Designing a minibinder against CynR

The target is the HTH-type transcriptional regulator CynR from Burkholderiaceae.

Target sequence: MSSVNLGISERRLRYFYETVSLGSIRAAADRCEVEPSVVSRQIQQLEAELGCKLLERRGRNVVPTEAADLVLDHCRDRWASEETLFTRLGELKGLQRGELRVVTGEGFVEEISNAISFEFCGRYPKINVTLEQVSGHEVVRMIAQHEAHIGIAYCAPKDSSVRVLKTQRAPVRLVAWPDHPLVKRKAHVTLKDVLPYPVALMQEPFGLRKILRAAEFAEKIELKPTLTTNSLASLKNHVRARRALTFMSERAVAKEVGAHELVTVRIANPVLEAAQIQLVVRAEGVASSALIQLQKTLSDMPLFG

Starting binder sequence: MSVAEEIRREKRKAAIRAAFRIYRAWRRRVSGREPATEEDIRSLEEEFARRLIAIVREEPDQEELRRDIDEYLDS

Computed backbone of the complex, before any changes:
């Protein structure tokens, strides 16, 4: 008898999740179209059901407790699993519908977009595919938290909720304009040879910047950028304007090289030569047939060949 | 500094030493001081990069990591 009375309310979990996600009870109440007192009361009842505090006061605001993180992880897993269940049930009925979210680090958006457009969307015209560029750390976080289904990144952080489907060498090259002095030197350019010249770099959370940082550590140098950005297009424009050199994979600048606008130069540095990208997904869980096909489509890209 | 933090830092320092032994071996072959095939050089590059990237991924404080690496290189 009493097991039914010990059930956890889905509504209470939703109010709690929204409160943490939006940072306030009032914001959650607005989102859920109820009074703040309703949200607060439902969260207090949830805490009573679980036997632990989920929110603590910090002045006028509330902050999540350590126990709250466990509940949030449970909520995310539960709701993602339900989404997958409904997608798979629809597939049994011949309905290939839903959403797939792809996230990528810098430099691969065009290749991923081409693969999706030419190799996936024709087979799954009712699937809404979202493709977003984020930092490599965000790729892993978004997959771990069920905000994305699949991703590609340089230097992906380890996370037990994420597994690597493919790894590929993607050397980091110096990018310059065609008549730059270092282009003429070719095969013996070191990272120290770059120091006299202005550089433009990706921001710190991005995988390219982390790889470059490791290369700097290996040679006990520090590159000091004159432009820092989260946009590869901005980096390319800065080089095109002859204001600075930059670093990216050959594949990220292949279009500009083919157009003779920019040139890559090999840097004699083992970290840059051995740099790798990873194709990453959730470590566990059952995938829909559409997600399995998207994983195969991305795994088969020339990027991973 | 806690005992757990001290153990973590000592593990990091040991990992730095191990990685930079590979880097020095690579330097000797690339400079021609020791004979090596291109495949041997590539293998050393991959091993060094793998080890150093792992250290970078595991350490959130990049300034502290730089200090530990610099202390090794200066010693």
């Amino acid at each position: 008898m009493s097991s039914v009375n010990l059930g956890i309310s889905e509504r209470r979990l939703r109010y709690f999740y929204e409160t943490v996600s939006l940072g306030s009870i009032r914001a959650a109440a607005d989102r859920c179209e109820v009074e703040p007192s309703v949200v607060s009361r439902q969260i207090q009842q949830l805490e009573a059901e679980l036997g632990c505090k989920l929110l603590e006061r910090r002045g006028r605001n509330v902050v999540p407790t350590e126990a709250a993180d466990l509940v949030l992880d449970h909520c995310r897993d539960r709701w993602a699993s339900e989404e997958t269940l409904f997608t798979r049930l629809g597939e049994l009925k011949g309905l290939q519908r839903g959403e797939l979210r792809v996230v990528t680090g810098e430099g691969f958006v065009e290749e991923i977009s081409n693969a999706i457009s030419f190799e996936f969307c024709g087979r799954y015209p009712k699937i809404n595919v979202t493709l977003e560029q984020v930092s490599g750390h965000e790729v892993v976080r978004m997959i771990a938290q069920h905000e994305a289904h699949i991703g590609i990144a340089y230097c992906a952080p380890k996370d037990s909720s994420v597994r690597v489907l493919k790894t590929q060498r993607a050397p980091v090259r110096l990018v310059a304009w065609p008549d730059h002095p270092l282009v003429k030197r070719k095969a013996h350019v070191t990272l120290k040879d770059v120091l006299p010249y202005p550089v433009a770099l990706m921001q710190e959370p991005f995988g390219l910047r982390k790889i470059l940082r490791a290369a700097e550590f290996a040679e006990k140098i520090e590159l000091k950028p004159t432009l820092t950005t989260n946009s590869l297009a901005s980096l390319k424009n800065h080089v095109r304007a002859r204001r600075a050199l930059t670093f990216m994979s050959e594949r990220a600048v292949a279009k500009e090289v083919g157009a003779h606008e920019l040139v890559t130069v090999r840097i004699a540095n083992p970290v840059l030569e051995a740099a790798q990208i990873q194709l990453v997904v959730r470590a566990e869980g059952v995938a829909s047939s559409a997600l399995i096909q998207l994983q195969k489509t991305l795994s088969d890209m020339p990027l991973f060949g | 500094m806690s005992v757990a933090e001290e153990i973590r830092r000592e593990k990091r320092k040991a990992a730095i030493r191990a990685a930079f032994r590979i880097y020095r071996a690579w330097r000797r072959r690339v400079s021609g001081r020791e004979p090596a095939t291109e495949e041997d050089i590539r293998s050393l590059e991959e091993e060094f990069a793998r080890r150093l990237i792992a250290i970078v991924r595991e350490e959130p404080d990049q300034e502290e990591l730089r200090r530990d690496i610099d202390e090794y290189l200066d010693s």

All structures and binding outcomes here are computed predictions, with no measured affinities behind them.

1. The first design changed binder Phe20 to Tyr in helix 1, and Ala49 to Lys and Ile53 to Leu in helix 2. Phe20 had rested on target Ala218, Ala49 on Val271, and Ile53 on Cys155, Ile211 and Val271. The predicted consequence was much poorer binding than with the starting sequence, which remained the baseline. The variant could not be placed reliably on the target. A long, charged lysine may fit badly against nonpolar Val271, but any of the substitutions could have been responsible.

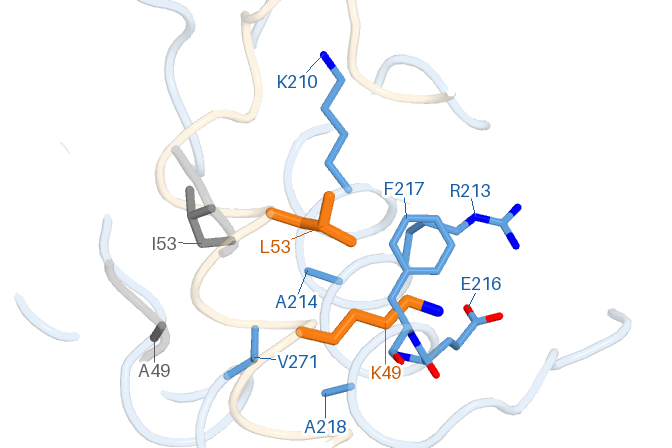
Ile53 to Leu and Ala49 to Lys, laid onto the baseline pose near target Ala214, Phe217, Ala218 and Val271, with old side chains gray, new ones orange and target residues blue. In every panel, a dashed line is a polar contact in that particular model; some don't hold up in repeat predictions, and the text doesn't count them.

2. In binder helix 2, Glu45 was changed to Asp, Glu46 to Ser and Leu52 to Ser. Glu45 had touched target Pro270, Glu46 had grazed Arg169 and Ala274, and Leu52 had lain against Ala214 and Ala218. As for predicted binding, it suffered badly, and the baseline stood. No dependable binding arrangement emerged. Each new side chain was shorter, and serine in place of leucine removed hydrophobic surface, so lost packing was a plausible cause.

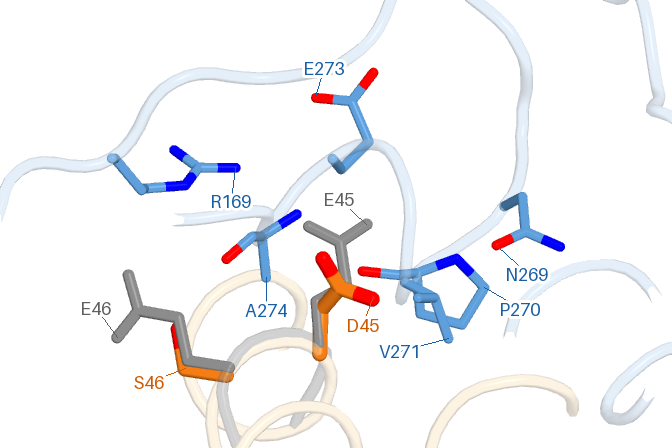
Glu45 to Asp and Glu46 to Ser, laid onto the baseline pose near target Arg169, Pro270 and Ala274.

3. Binder Ile69, which sat in helix 3 against target Phe217, was changed to Val. In essence, the substitution pushed predicted binding upward, and this design became the baseline. Valine, smaller by one carbon, only brushed Phe217. It may have let the helix settle more comfortably beside the ring, although the contacts alone did not explain the gain.

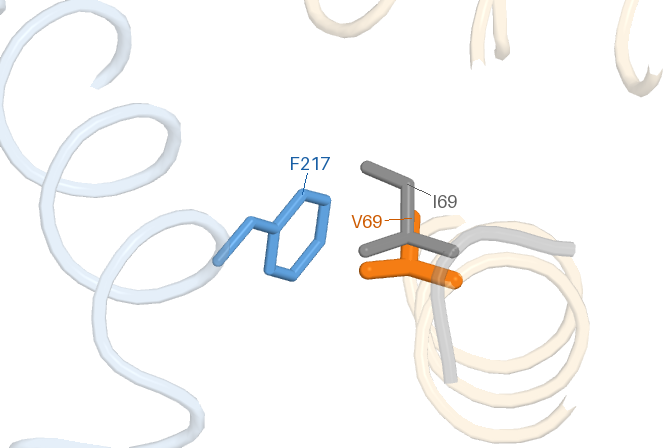
Ile69 to Val, beside target Phe217.

4. Binder Arg66, in helix 3, was changed to Asp. The arginine had lain close to the like charge of target Arg213, contacted Phe217 and Glu222, and hydrogen-bonded to the backbone of Ile221. Assessed against the target, the variant showed a large loss in predicted affinity and was discarded. Asp66 made no lasting contact. Binder Phe20 and Leu52 picked up target Phe217 and Asp70 formed a salt bridge with Lys220, but Ile53 lost Ile211 and Arg57 lost Lys210. Aspartate was probably too short and unsuitably charged for a site near Glu222, whatever repulsion from Arg213 it relieved.

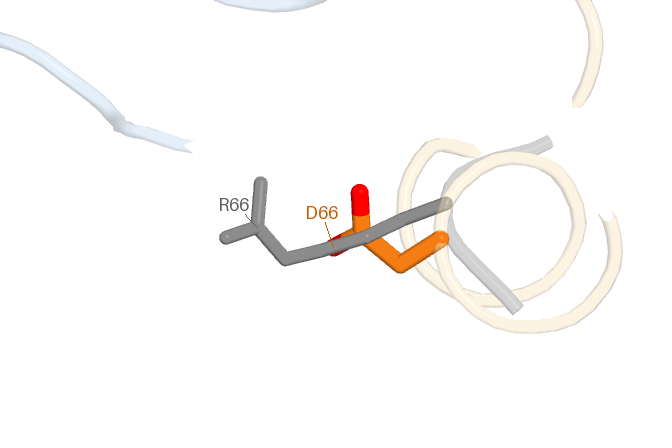
Arg66 to Asp, with the old binder laid onto the new pose and no target residue near enough to be drawn.

5. Binder Phe48 was changed to Ile and Arg57 to His in helix 2, and Asp70 to Glu in helix 3. Phe48 had spanned target Ala218, Pro270 and Val271. Arg57 had touched Cys155, Pro157 and Lys210 and hydrogen-bonded to the backbone of Tyr154 and Cys155, while Asp70 had only skimmed Lys220. Under these substitutions, interaction was predicted to be strongly disfavoured, and the baseline was kept. The variant found no convincing position on the target. Losing the broad ring at 48 or the reach at 57 may have been costly, but neither was tested alone.

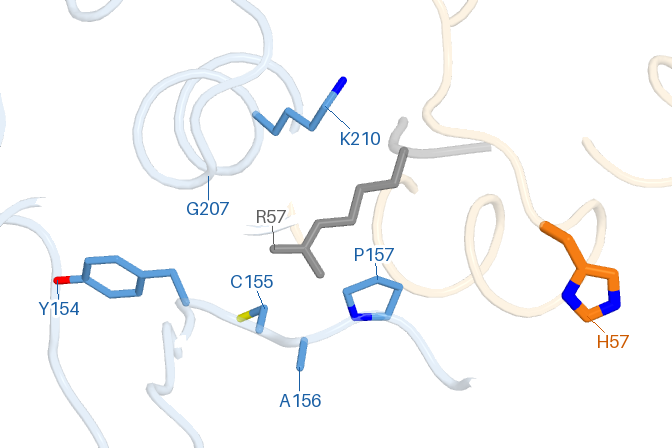
Arg57 to His, laid onto the baseline pose near target Tyr154, Cys155, Pro157 and Lys210.

6. Along binder helix 2, Leu52 was changed to Met, Ile53 to Met and Arg57 to Tyr. Leu52 had covered target Ala214 and Ala218, Ile53 had met Cys155, Ile211 and Val271, and Arg57 had bound the Tyr154 to Pro157 stretch and Lys210. With these in place, predicted binding rose, and all three entered the baseline. Met52 reached target Phe217, Met53 lay against Cys155, Lys210 and Ile211, and Tyr57 against His137, Pro157 and Lys210. Binder Asp70 also gained contact with Lys220, while Val56 lost Arg213. Flexible methionines and a flat ring may have fitted this surface better, though the credit belonged to the set.

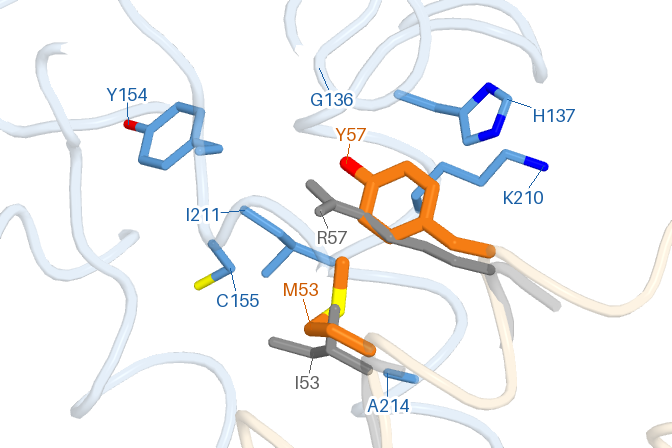
Arg57 to Tyr and Ile53 to Met, among target His137, Cys155, Lys210 and Ile211.

7. Binder Arg50 was changed to Glu and Ile55 to Leu, both in helix 2. Arg50 had stood near the positive charge of target Lys158, and Ile55 had no persistent target contact. The computed consequence was improved binding, and both were carried forward. Glu50 lay against Lys158 and formed a salt bridge with it, while Leu55 stayed clear of the target. Binder Tyr57 gained target Ala156, and Met52 lost Phe217. Turning repulsion into attraction was the likeliest explanation, although a contribution from Leu55 could not be excluded.

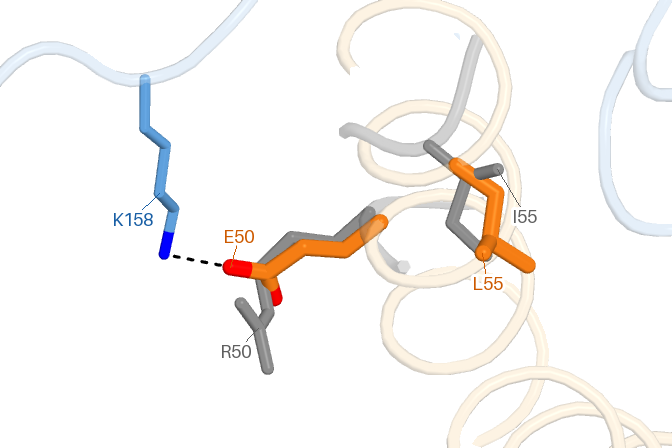
Arg50 to Glu and Ile55 to Leu, with target Lys158.

8. Binder Phe20, which touched target Ala218 from helix 1, was changed to Asp. Predicted binding was essentially unaffected, and the baseline kept its phenylalanine. Asp20 had no regular partner on the target. In helix 3, binder Leu73 gained Ala218, and Asp70 and Leu73 made backbone hydrogen bonds with Lys220. Meanwhile Asp70 lost its packing there, and the salt bridges from Arg66 to target Glu216 and from Asp74 to Lys220 disappeared. The ring's contact was apparently dispensable, or this rearrangement compensated for it.

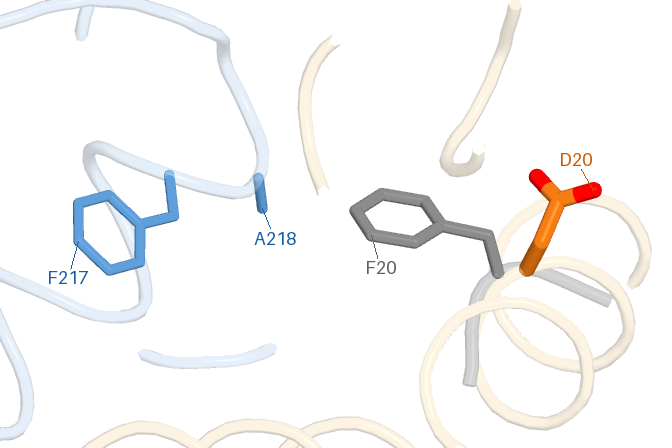
Phe20 to Asp, near target Phe217 and Ala218.

9. Binder Glu45, in helix 2, was changed to Trp, and Val69, in helix 3, back to Ile. Glu45 had formed a salt bridge with target Arg169 and touched Pro270, and Val69 had contacted Phe217. Together, the substitutions pushed predicted binding downward and were not retained. Trp45 lay against Pro270 and Glu273 but could not replace the charge pair, and Ile69 still met Phe217. The missing salt bridge and the reversal of the gain in design 3 may both have contributed.

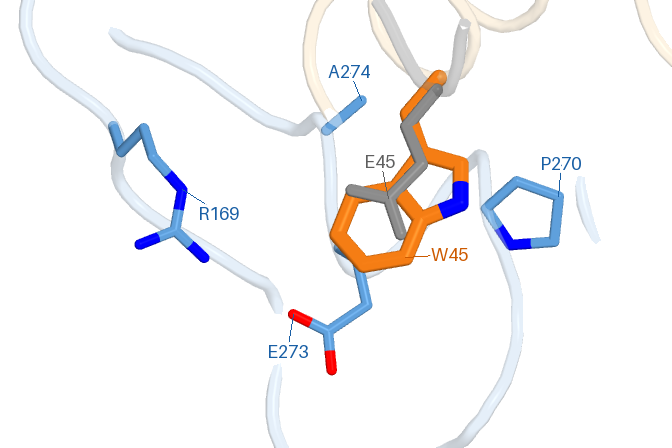
Glu45 to Trp, near target Arg169, Pro270 and Glu273.

10. Binder Val56, in helix 2, was changed to Ile, and Arg66, in helix 3, to Lys. Val56 had touched target Lys210, Ala214 and Phe217. Arg66, near Arg213, had paired with Glu216, contacted Phe217 and Glu222, and hydrogen-bonded to the Ile221 backbone. This variant showed little change in predicted affinity, so the baseline stood. Ile56 added Arg213 to the valine's contacts, whereas Lys66 kept only Phe217. Binder Trp26 gained target Asn269, and Met53 lost Cys155. Lysine's length and positive charge may have sufficed, or Ile56 may have offset a loss.

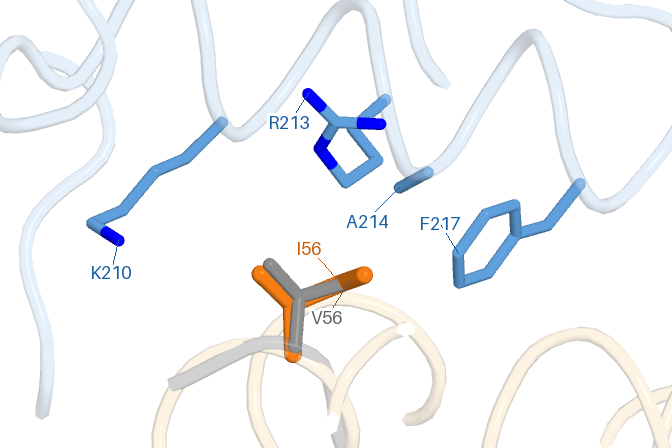
Val56 to Ile, among target Lys210, Arg213, Ala214 and Phe217.

11. In binder helix 2, Glu45 was changed to Phe, Glu46 to Tyr and Glu50 to Leu. Glu45 and Glu46 had formed salt bridges with target Arg169, and Glu50 with Lys158; Glu45 had also touched Pro270. For this variant, interaction was predicted to be heavily disfavoured, and it was set aside. No trustworthy model of the complex resulted. Removing the acids that faced these basic residues probably cost more than hydrophobic bulk could repay.

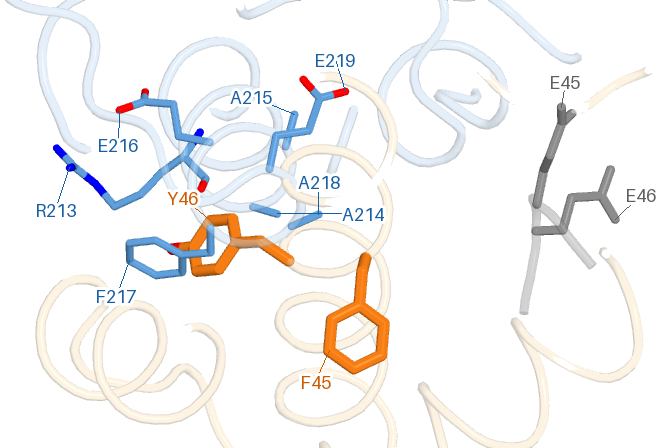
Glu45 to Phe and Glu46 to Tyr, laid onto the baseline pose, with target residues Arg213 to Glu219 drawn.

12. Binder Arg66, which reached from helix 3 to target Glu216, Phe217, Ile221 and Glu222, was changed to Asn. With asparagine in place, predicted binding fell, and arginine was retained. Asn66 touched only Phe217, and binder Val69 lost its contact with that ring. Since neutral asparagine lost plainly, acidic aspartate lost heavily and the lysine design held level, a long, positive side chain appeared to suit this site beside the target's glutamates.

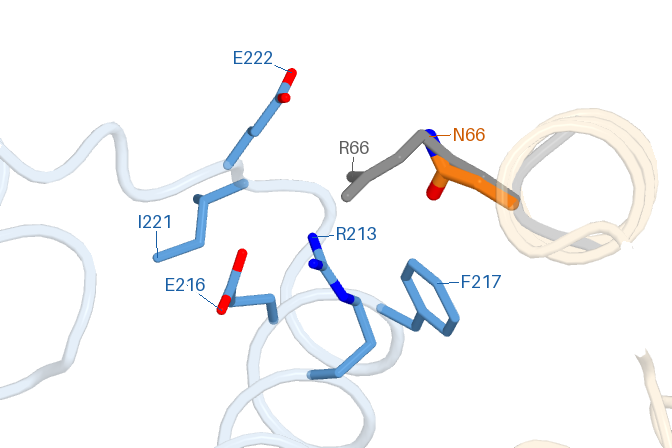
Arg66 to Asn, near target Glu216, Phe217, Ile221 and Glu222.

13. Binder Arg42, in helix 2, was changed to His. It had rested against Arg169, on a target strand, and shared a backbone hydrogen bond with it. The modelled consequence was that binding held about level, and the baseline was unchanged. His42 kept the packing but not the hydrogen bond. That bond may have mattered little, or its loss may have been balanced by removing a positive charge near Arg169.

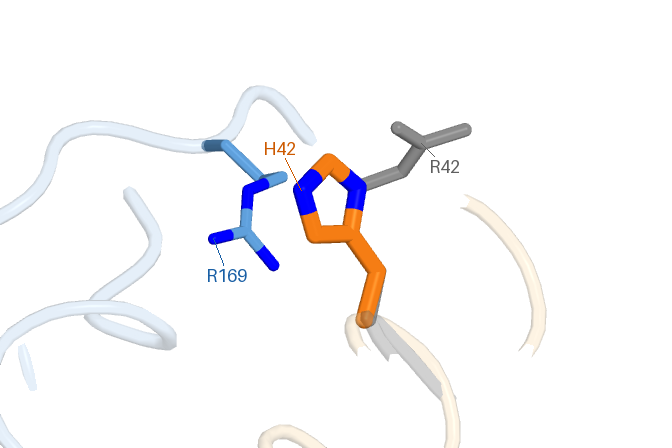
Arg42 to His, beside target Arg169.

14. Binder Tyr23, in helix 1, was changed to Val, with Glu45 to Trp and Tyr57 to Trp in helix 2. Tyr23 and Glu45 had touched target Pro270, and Glu45 had paired with Arg169. Tyr57 had contacted His137, Ala156, Pro157 and Lys210 and hydrogen-bonded to the Cys155 backbone. Here predicted binding suffered severely, and none was kept. Val23 and binder Trp26 both lost Pro270, while Trp45 met Pro270 and Glu273 without a salt bridge. Trp57 kept most of the tyrosine's contacts, including the hydrogen bond, and added Gly136 and Gly207. The damage therefore seemed more likely to lie around Pro270 and Arg169.

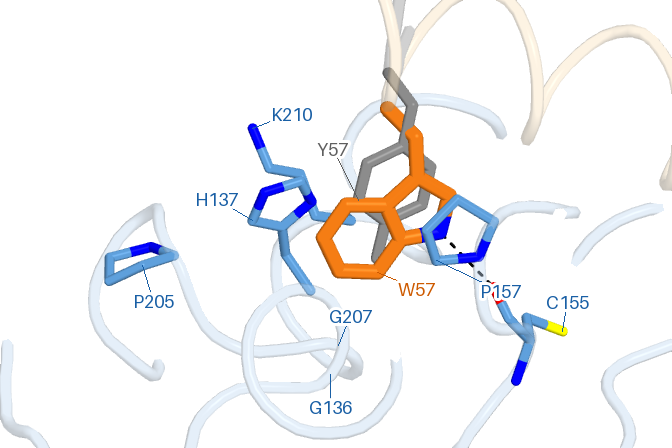
Tyr57 to Trp, among target Gly136, His137, Cys155, Pro157, Gly207 and Lys210.

15. In binder helix 2, Glu45 was changed to Asn and Ala49 to Phe. Glu45 had bound target Arg169 and Pro270, and Ala49 had touched Val271. The pair pushed predicted binding downward, and the baseline stood. Asn45 kept only Pro270, while Phe49 spread across Cys155, Ile211, Val271, Ala274 and Ala275. Binder Glu46 lost its salt bridge with Arg169, and Glu50 lost Lys158 altogether. The ring may have wedged the helix away from these partners, so that extra packing came at the expense of charge pairing.

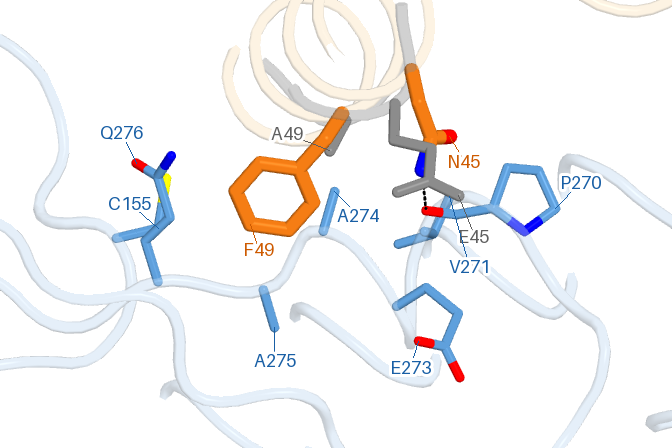
Ala49 to Phe and Glu45 to Asn, near target Cys155, Pro270, Val271 and Ala274.

The best design overall was design 7, which carried Arg50 to Glu, Leu52 to Met, Ile53 to Met, Ile55 to Leu, Arg57 to Tyr and Ile69 to Val. It was predicted to bind far better than the starting sequence, and its interface was modelled with confidence.

Final binder sequence: MSVAEEIRREKRKAAIRAAFRIYRAWRRRVSGREPATEEDIRSLEEEFAERMMALVYEEPDQEELRRDVDEYLDS

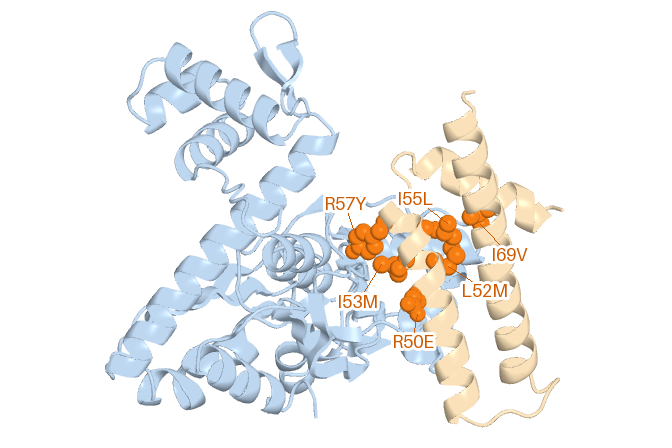
The whole final complex, with the target pale blue, the binder pale orange and the side chains that differ from the start as orange spheres.

The predictions favoured a binder whose helix 2 presented a hydrophobic face edged with acids. That face comprised Phe48 and a small Ala49 against target Val271, Met53 against Cys155 and Ile211, Val56 against Ala214 and Phe217, and Tyr57 between His137, Pro157 and Lys210. Glutamates at binder positions 45 and 46 paired with target Arg169, and another at 50 with Lys158. From helix 1, Tyr23 and Trp26 covered target Pro270. In helix 3, the predictions favoured valine over isoleucine at 69, beside target Phe217, and a long, positive side chain at 66, near Glu216 and Glu222. Binder positions 20 and 42 tolerated the single substitutions tried.

The clearest thing to avoid was a short neutral or acidic residue at binder position 66. Designs that replaced Glu45, enlarged Ala49, or shrank Tyr23, Phe48 or Leu52 also lost predicted affinity, although each carried other substitutions that may have shared the blame. Added hydrophobic contact was not favoured in designs that gave up the salt bridges along helix 2.